# Substitutions in a minibinder against a ketosteroid isomerase-related protein

The target is a ketosteroid isomerase-related protein from Actinomycetes.

Target sequence: MSKTVDDNTPLAGANSPFFRIIKEGLDGLADGEDYYDLLAEDVVFEYLITVPGYPRRVEGRQGIIDLYSDYGDYVTLRSADNLHVHHDPRTSTVVLEYEVHGTSAVTGRPYDNRFVSVVTIKDRKVTHWRDYLDPIAVFDAQGWPQDRSS

Starting binder sequence: MTLEEIKEKIRKGPKEDLERLADEYFAEQGPFMGVNLHVVLKNMPEFRKKFSSKELVRVFKKLYKKYTQ

Predicted structure:
Amino acid sequence: MSKTVDDNTPLAGANSPFFRIIKEGLDGLADGEDYYDLLAEDVVFEYLITVPGYPRRVEGRQGIIDLYSDYGDYVTLRSADNLHVHHDPRTSTVVLEYEVHGTSAVTGRPYDNRFVSVVTIKDRKVTHWRDYLDPIAVFDAQGWPQDRSS
Amino acid sequence: MTLEEIKEKIRKGPKEDLERLADEYFAEQGPFMGVNLHVVLKNMPEFRKKFSSKELVRVFKKLYKKYTQ
Repeated sequence: MSKTVDDNTPLAGANSPFFRIIKEGLDGLADGEDYYDLLAEDVVFEYLITVPGYPRRVEGRQGIIDLYSDYGDYVTLRSADNLHVHHDPRTSTVVLEYEVHGTSAVTGRPYDNRFVSVVTIKDRKVTHWRDYLDPIAVFDAQGWPQDRSS
Repeated sequence: MTLEEIKEKIRKGPKEDLERLADEYFAEQGPFMGVNLHVVLKNMPEFRKKFSSKELVRVFKKLYKKYTQ
């Protein structure tokens, strides 16, 4: 697998606010030089509360790379903050609450979202990621609902 | 034009048709579906398979302004 498509602004890149806040929240429980590197090859993602058209389940690190490799062309993330971490060592589960802040490249509107990510770690890699986001934040950033005819 | 007709024209037509086909997509789906490109590209992989993300952002940004200005 390759992570060389674009490290300057990518969601998964070593310098991205998203990777940095996830790395902080996982607190050394997983190894990786960027977000994709934190993931086991056979990781499973589930998007439990999300927007229409988003996949409900993605199996495999490559599927996640395919989903997000060009994310930074659509959204510029400026920062991430308000991290709260709940770690259950007995189940190897970390629950991360955090916010991201950015701008939509299409609309120019602010994007301010709130997440709960329930992360399972085995053998120093993420093996399961269950994700909850605020769909209204996505709709607002993308200019919906609109009050004019088109 | 229907979504299936738009998909077929994306697959078979020249890249120069991108703006027109994206405009037809906006007309068919309404502005909401057209402005959320990340989601659109998962529902309409034909766009992503044929056009770069930068081309798509450029065109959809222009169309967003057209339909909201």

All structures and binding effects described here are computed, not measured.

## R48N

Binder Arg48, in the fourth helix, forms a salt bridge with target Asp70 and a hydrogen bond to the backbone of target Asp66. Applied to this binder, R48N is predicted to be very detrimental to binding. No reliable bound arrangement emerges, probably because asparagine lacks both arginine's charge and its reach. The starting design remains the current lead.

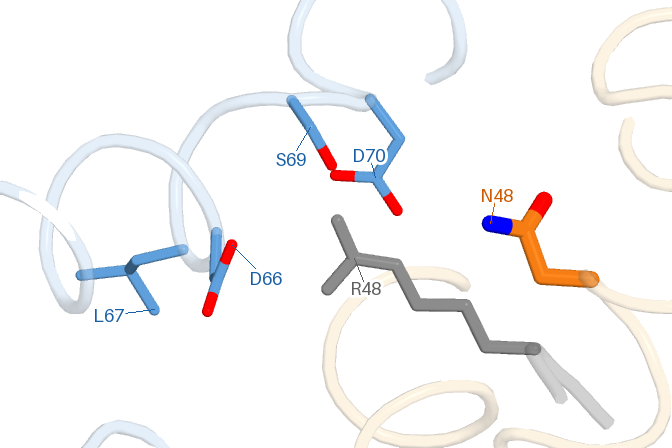
R48N near target Asp66, Leu67 and Asp70, with the old side chain gray, the new one orange and target residues blue. Throughout, dashed lines are the polar contacts of just the one model drawn; a bond that most other predictions lack is treated as absent in the text.

## N36P

Binder Asn36, in the third helix, only grazes target Val138 and Gln142. Following N36P, predicted binding is reduced. The binder's placement becomes uncertain, and the substitution is dropped. Proline has no backbone NH to donate, so it may distort this interface helix.

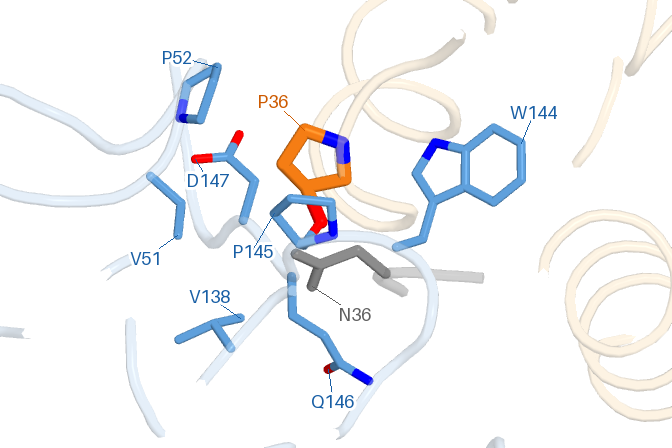
N36P with target Val51, Pro52, Val138 and Trp144.

## K61M

Binder Lys61, in the fifth helix, rests against target Val106. Consider K61M, which greatly worsens computed binding. The complex is no longer modelled with confidence, and lysine stays. Methionine might seem a good partner for valine, so this contact does not explain the loss.

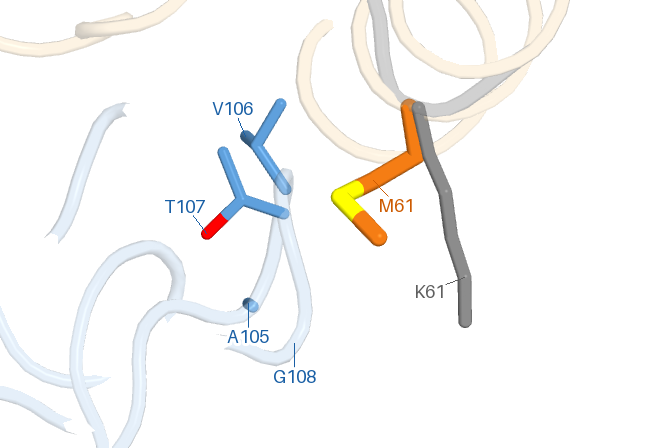
K61M laid onto the earlier pose, beside target Ala105, Val106 and Thr107.

## L56P

Binder Leu56, also in the fifth helix, makes only glancing contact with target Tyr74. L56P is predicted to be highly detrimental, leaving no dependable binding mode, and is discarded. Proline likely disrupts the helix that presents binder Ser53 and Val57 to the target.

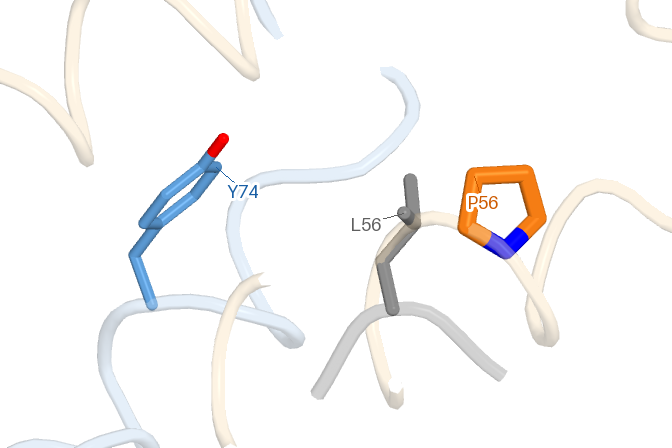
L56P beside target Tyr74.

## T68S

Binder Thr68, near the C-terminus, lies against target Gln146. Following T68S, predicted binding is essentially unaltered. Serine, a methyl group smaller, only brushes Gln146, and binder Phe32 loses its contact with target Phe139. Neither contact appears decisive, and the current lead keeps threonine.

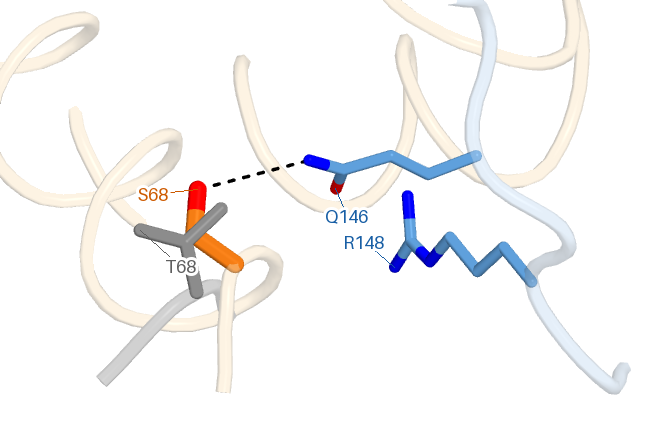
T68S with target Gln146 and Arg148.

## Y64Q

Binder Tyr64, in the fifth helix, sits against Thr107 in a target loop. Consider Y64Q, which sharply weakens modelled binding. The variant has no trustworthy placement and is set aside. Glutamine can still form hydrogen bonds, but it probably cannot replace the broad packing surface of the ring.

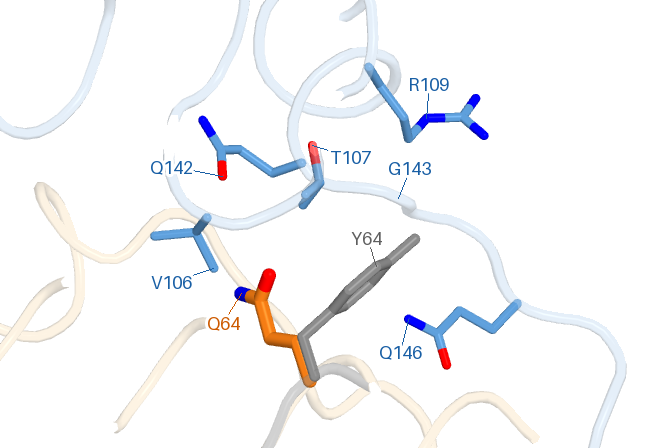
Y64Q laid onto the earlier pose, near target Thr107, Arg109 and Gly143.

## R48A

This substitution returns to binder Arg48 and its polar links to target Asp66 and Asp70. Applied to the current lead, R48A is predicted to do great harm to binding. No convincing complex forms, and arginine is retained. Alanine suits a helix well, so the loss points to the missing charged side chain more than to a disturbed backbone.

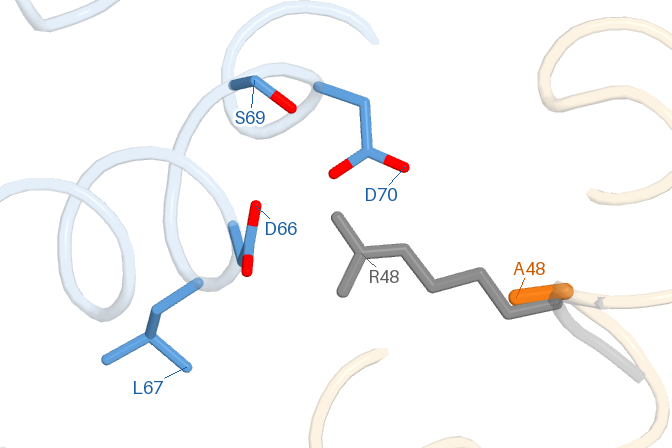
R48A laid onto the earlier pose, facing target Asp66, Leu67 and Asp70.

## V57S

Binder Val57, in the fifth helix, nestles against target Tyr74 and Ala105. Following V57S, computed binding falls. The binder's position is uncertain, and valine stays. A small polar side chain is probably a poor match for an aromatic ring and a methyl group.

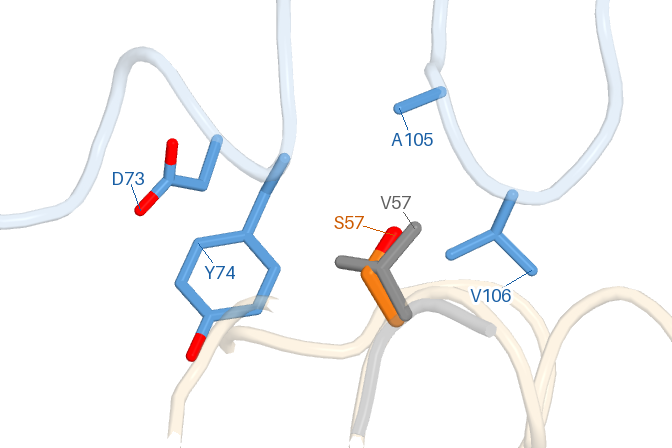
V57S laid onto the earlier pose, among target Asp73, Tyr74, Ala105 and Val106.

## Y64I

Here isoleucine replaces the binder tyrosine that meets target Thr107. Consider Y64I, which lowers predicted binding. It yields no reliable complex and is not kept. The penalty is smaller than with glutamine, suggesting that nonpolar bulk supplies part of what tyrosine offers.

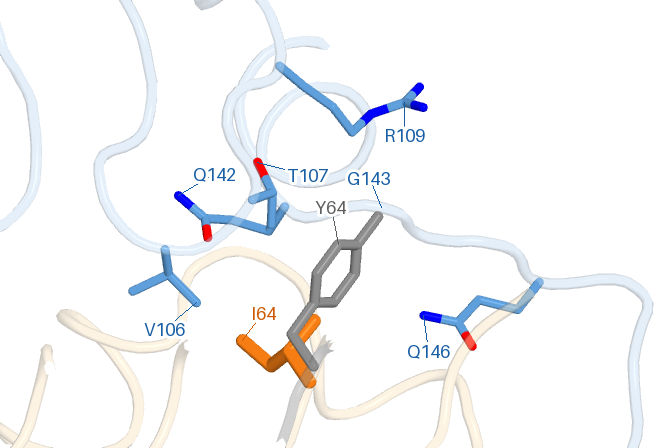
Y64I laid onto the earlier pose, near target Thr107, Arg109 and Gly143.

## V57M

Methionine now replaces binder Val57, the neighbor of target Tyr74 and Ala105. V57M is predicted to be detrimental to binding. With no well-defined bound arrangement, it too is dropped. Methionine is nonpolar but long and flexible, so shape seems to matter here as well as hydrophobicity.

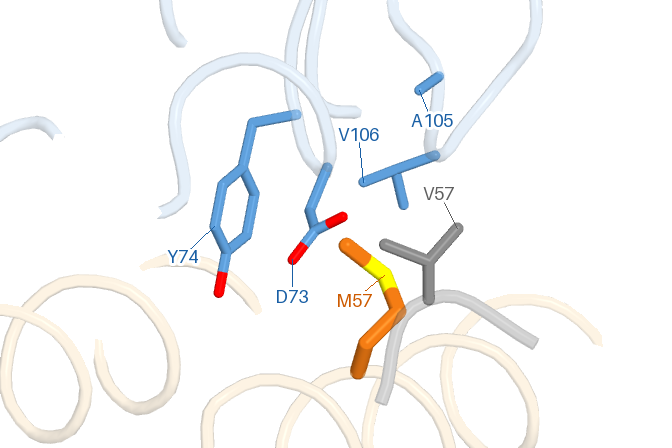
V57M among target Asp73, Tyr74, Ala105 and Val106.

## V57Y

This design puts an aromatic ring where binder Val57 meets target Tyr74 and Ala105. Following V57Y, modelled binding is greatly reduced. The binder cannot be placed with confidence, and the current lead stands. The ring is probably too large for the space.

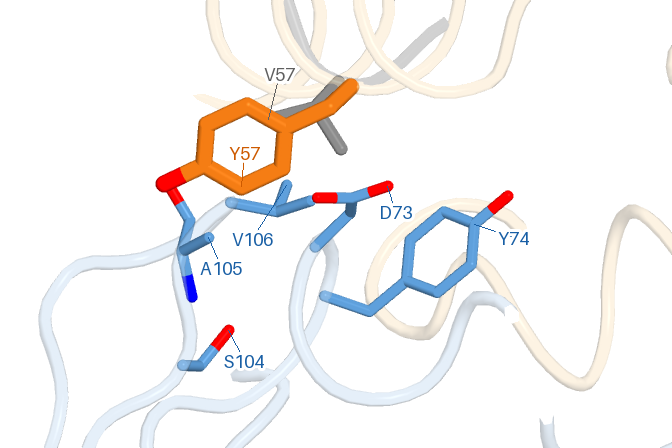
V57Y laid onto the earlier pose, near target Tyr74, Ala105 and Val106.

## V40Q

Binder Val40, in the third helix, has no consistent contact with the target. Consider V40Q, which greatly improves predicted binding. It becomes the current lead.

Gln40 reaches Pro52 in a target loop, and the binder shifts on the target. Binder Val35 now meets target Phe139 and Gly143, and binder Asn36 also meets Phe139. In exchange, binder Leu37 leaves target Tyr74, binder Lys42 leaves target Leu67, and binder Val57 leaves target Ala105. Glutamine's extra length plausibly lets it lie against the proline ring while its amide stays solvated, although the gain may owe as much to the new seating as to that contact.

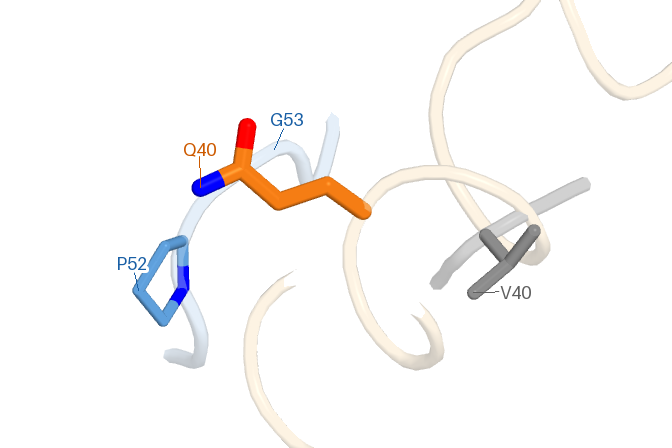
V40Q beside target Pro52 and Gly53.

## V57L

In the current lead, which carries Gln40, binder Val57 lies against target Tyr74 and Val106. Applied to this binder, V57L is predicted to be strongly detrimental, and it is discarded. Leucine keeps those partners and adds target Asp73, while binder Val35 loses target Phe139. Leucine branches farther from the backbone than valine, which may nudge the binder out of its best fit.

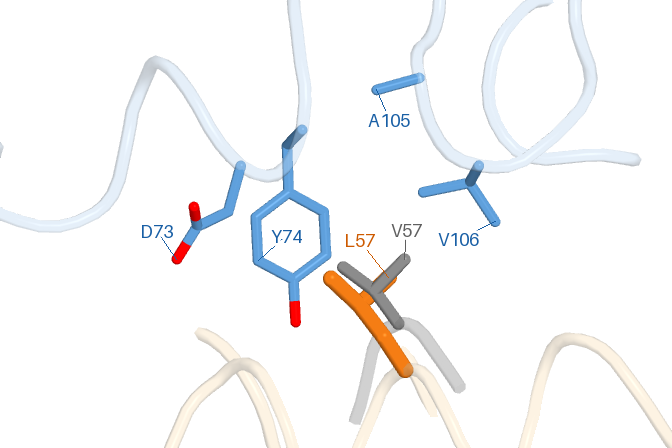
V57L among target Asp73, Tyr74, Ala105 and Val106.

## Y67V

Binder Tyr67, late in the fifth helix, has no lasting contact with the target. Following Y67V, computed binding drops steeply, so tyrosine stays. Valine makes no stable contact either, although binder Val39 gains one with target Pro52. The contacts do not explain the loss; tyrosine may help support the binder's own structure.

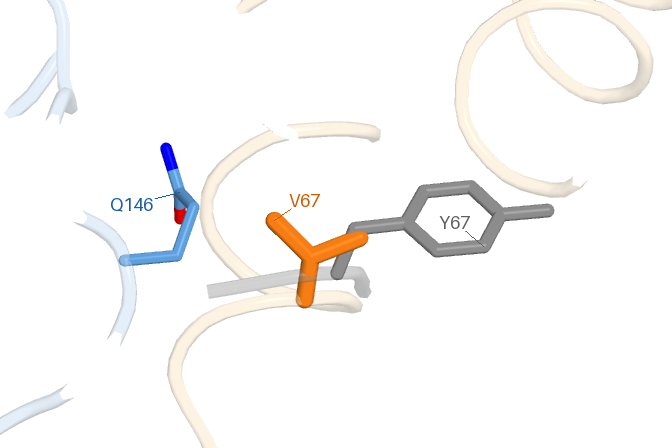
Y67V near target Gln146.

## R48H

In the current lead, binder Arg48 forms a salt bridge with target Asp70, hydrogen bonds to the backbones of target Asp66 and Leu67, and lies along Leu67. Consider R48H, which severely weakens predicted binding and is not adopted.

Histidine only skims those target residues. Binder Val39 gains target Gln142, and binder Val35 loses target Phe139. Like asparagine and alanine, the shorter and mostly neutral histidine apparently cannot stand in for a guanidinium group, which pairs with a carboxylate while donating to backbone carbonyls.

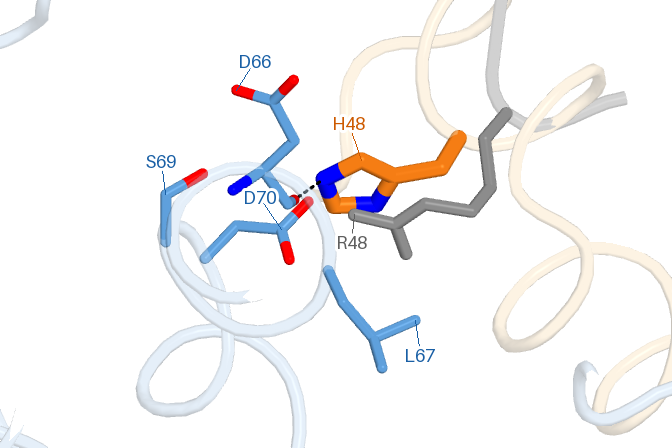
R48H facing target Asp66, Leu67 and Asp70.

## H38R

Binder His38, in the third helix, contacts target Val106 in the current lead. H38R is predicted to be very damaging to binding. No credible bound arrangement remains, and histidine is kept. A long, charged side chain may be hard to accommodate beside valine, where a compact ring fits.

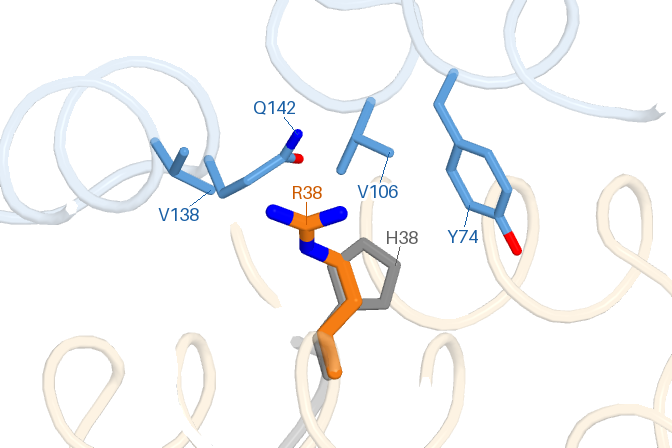
H38R laid onto the earlier pose, near target Tyr74, Val106, Val138 and Gln142.

## Y67K

Lysine now replaces binder Tyr67, which makes no regular contact with the target. Following Y67K, modelled binding is reduced, and the current lead is unchanged. Lys67 just reaches target Arg148, while binder Asn36 gains target Pro52 and binder Gln40 gains target Gly53. Like charges may repel here, but valine costs even more, so loss of the tyrosine itself is the likelier shared cause.

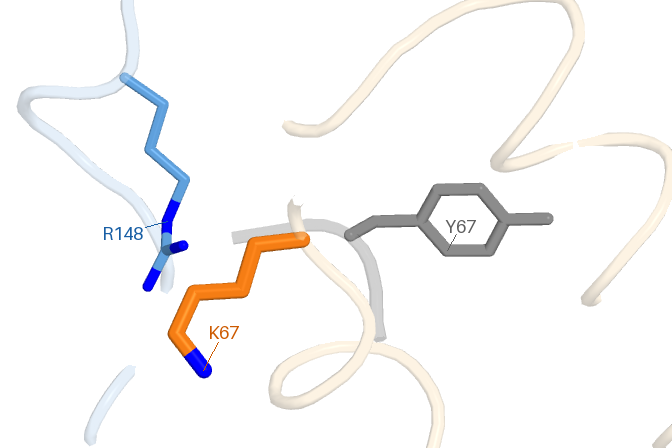
Y67K near target Arg148, with the old binder laid onto the new pose.

## V57I

Binder Val57 still sits against target Tyr74 and Val106. Consider V57I, which improves predicted binding. It joins V40Q in the current lead.

Isoleucine keeps both partners and adds target Asp73, and binder His38 now touches and hydrogen bonds to target Tyr74. Leucine reaches the same target residues with the opposite outcome, so the difference is probably geometric. Isoleucine preserves valine's branch at the beta carbon while extending it by one carbon.

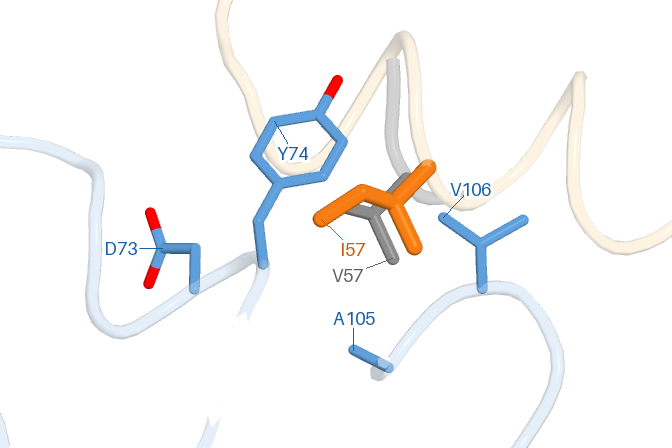
V57I among target Asp73, Tyr74, Ala105 and Val106.

## The final design

The best design overall is V40Q+V57I. It is predicted to bind far better than the starting design, and its interface is modelled with confidence.

Final binder sequence: MTLEEIKEKIRKGPKEDLERLADEYFAEQGPFMGVNLHVQLKNMPEFRKKFSSKELIRVFKKLYKKYTQ

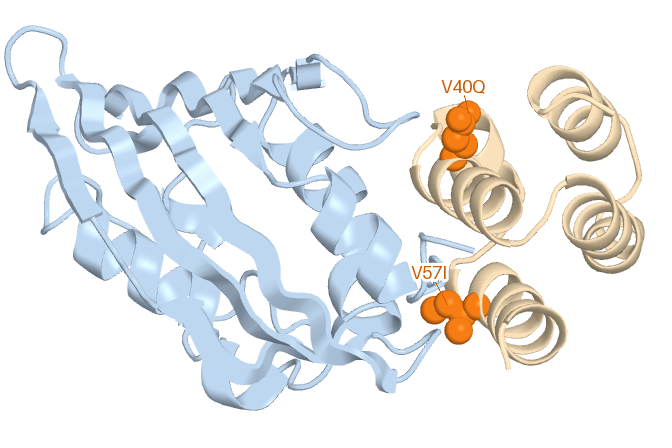
The final complex, with the target pale blue, the binder pale orange and the side chains that differ from the start as orange spheres.

## What this target wants from a binder

Along the target's helical stretch from Asp66 to Tyr74, the predictions favor arginine at binder position 48, whose length and charge let it engage Asp70 and the nearby backbone. Binder Ser53 and Lys54 add a hydrogen bond and a salt bridge to target Asp73, although neither is tested by substitution.

Around target Tyr74 and Val106, they favor a beta-branched nonpolar residue at binder position 57, with isoleucine ahead of valine, together with histidine at 38. They also favor keeping binder Lys61 and Tyr64. In the final model, Tyr64 lies against target Thr107, Arg109 and Gly143 and hydrogen bonds to Arg109.

At the target's Pro52 loop, glutamine is preferred to valine at binder position 40. The same helix supplies nonpolar contacts, with binder Phe32 and Val35 against target Trp144 and binder Val39 against target Val51 and Phe139.

The predictions argue against proline at the helical binder positions 36 and 56, shorter uncharged residues at 48, arginine at 38, and serine, methionine, leucine or tyrosine at 57. They also discourage replacing binder Tyr67, which appears to matter even without a steady contact with the target.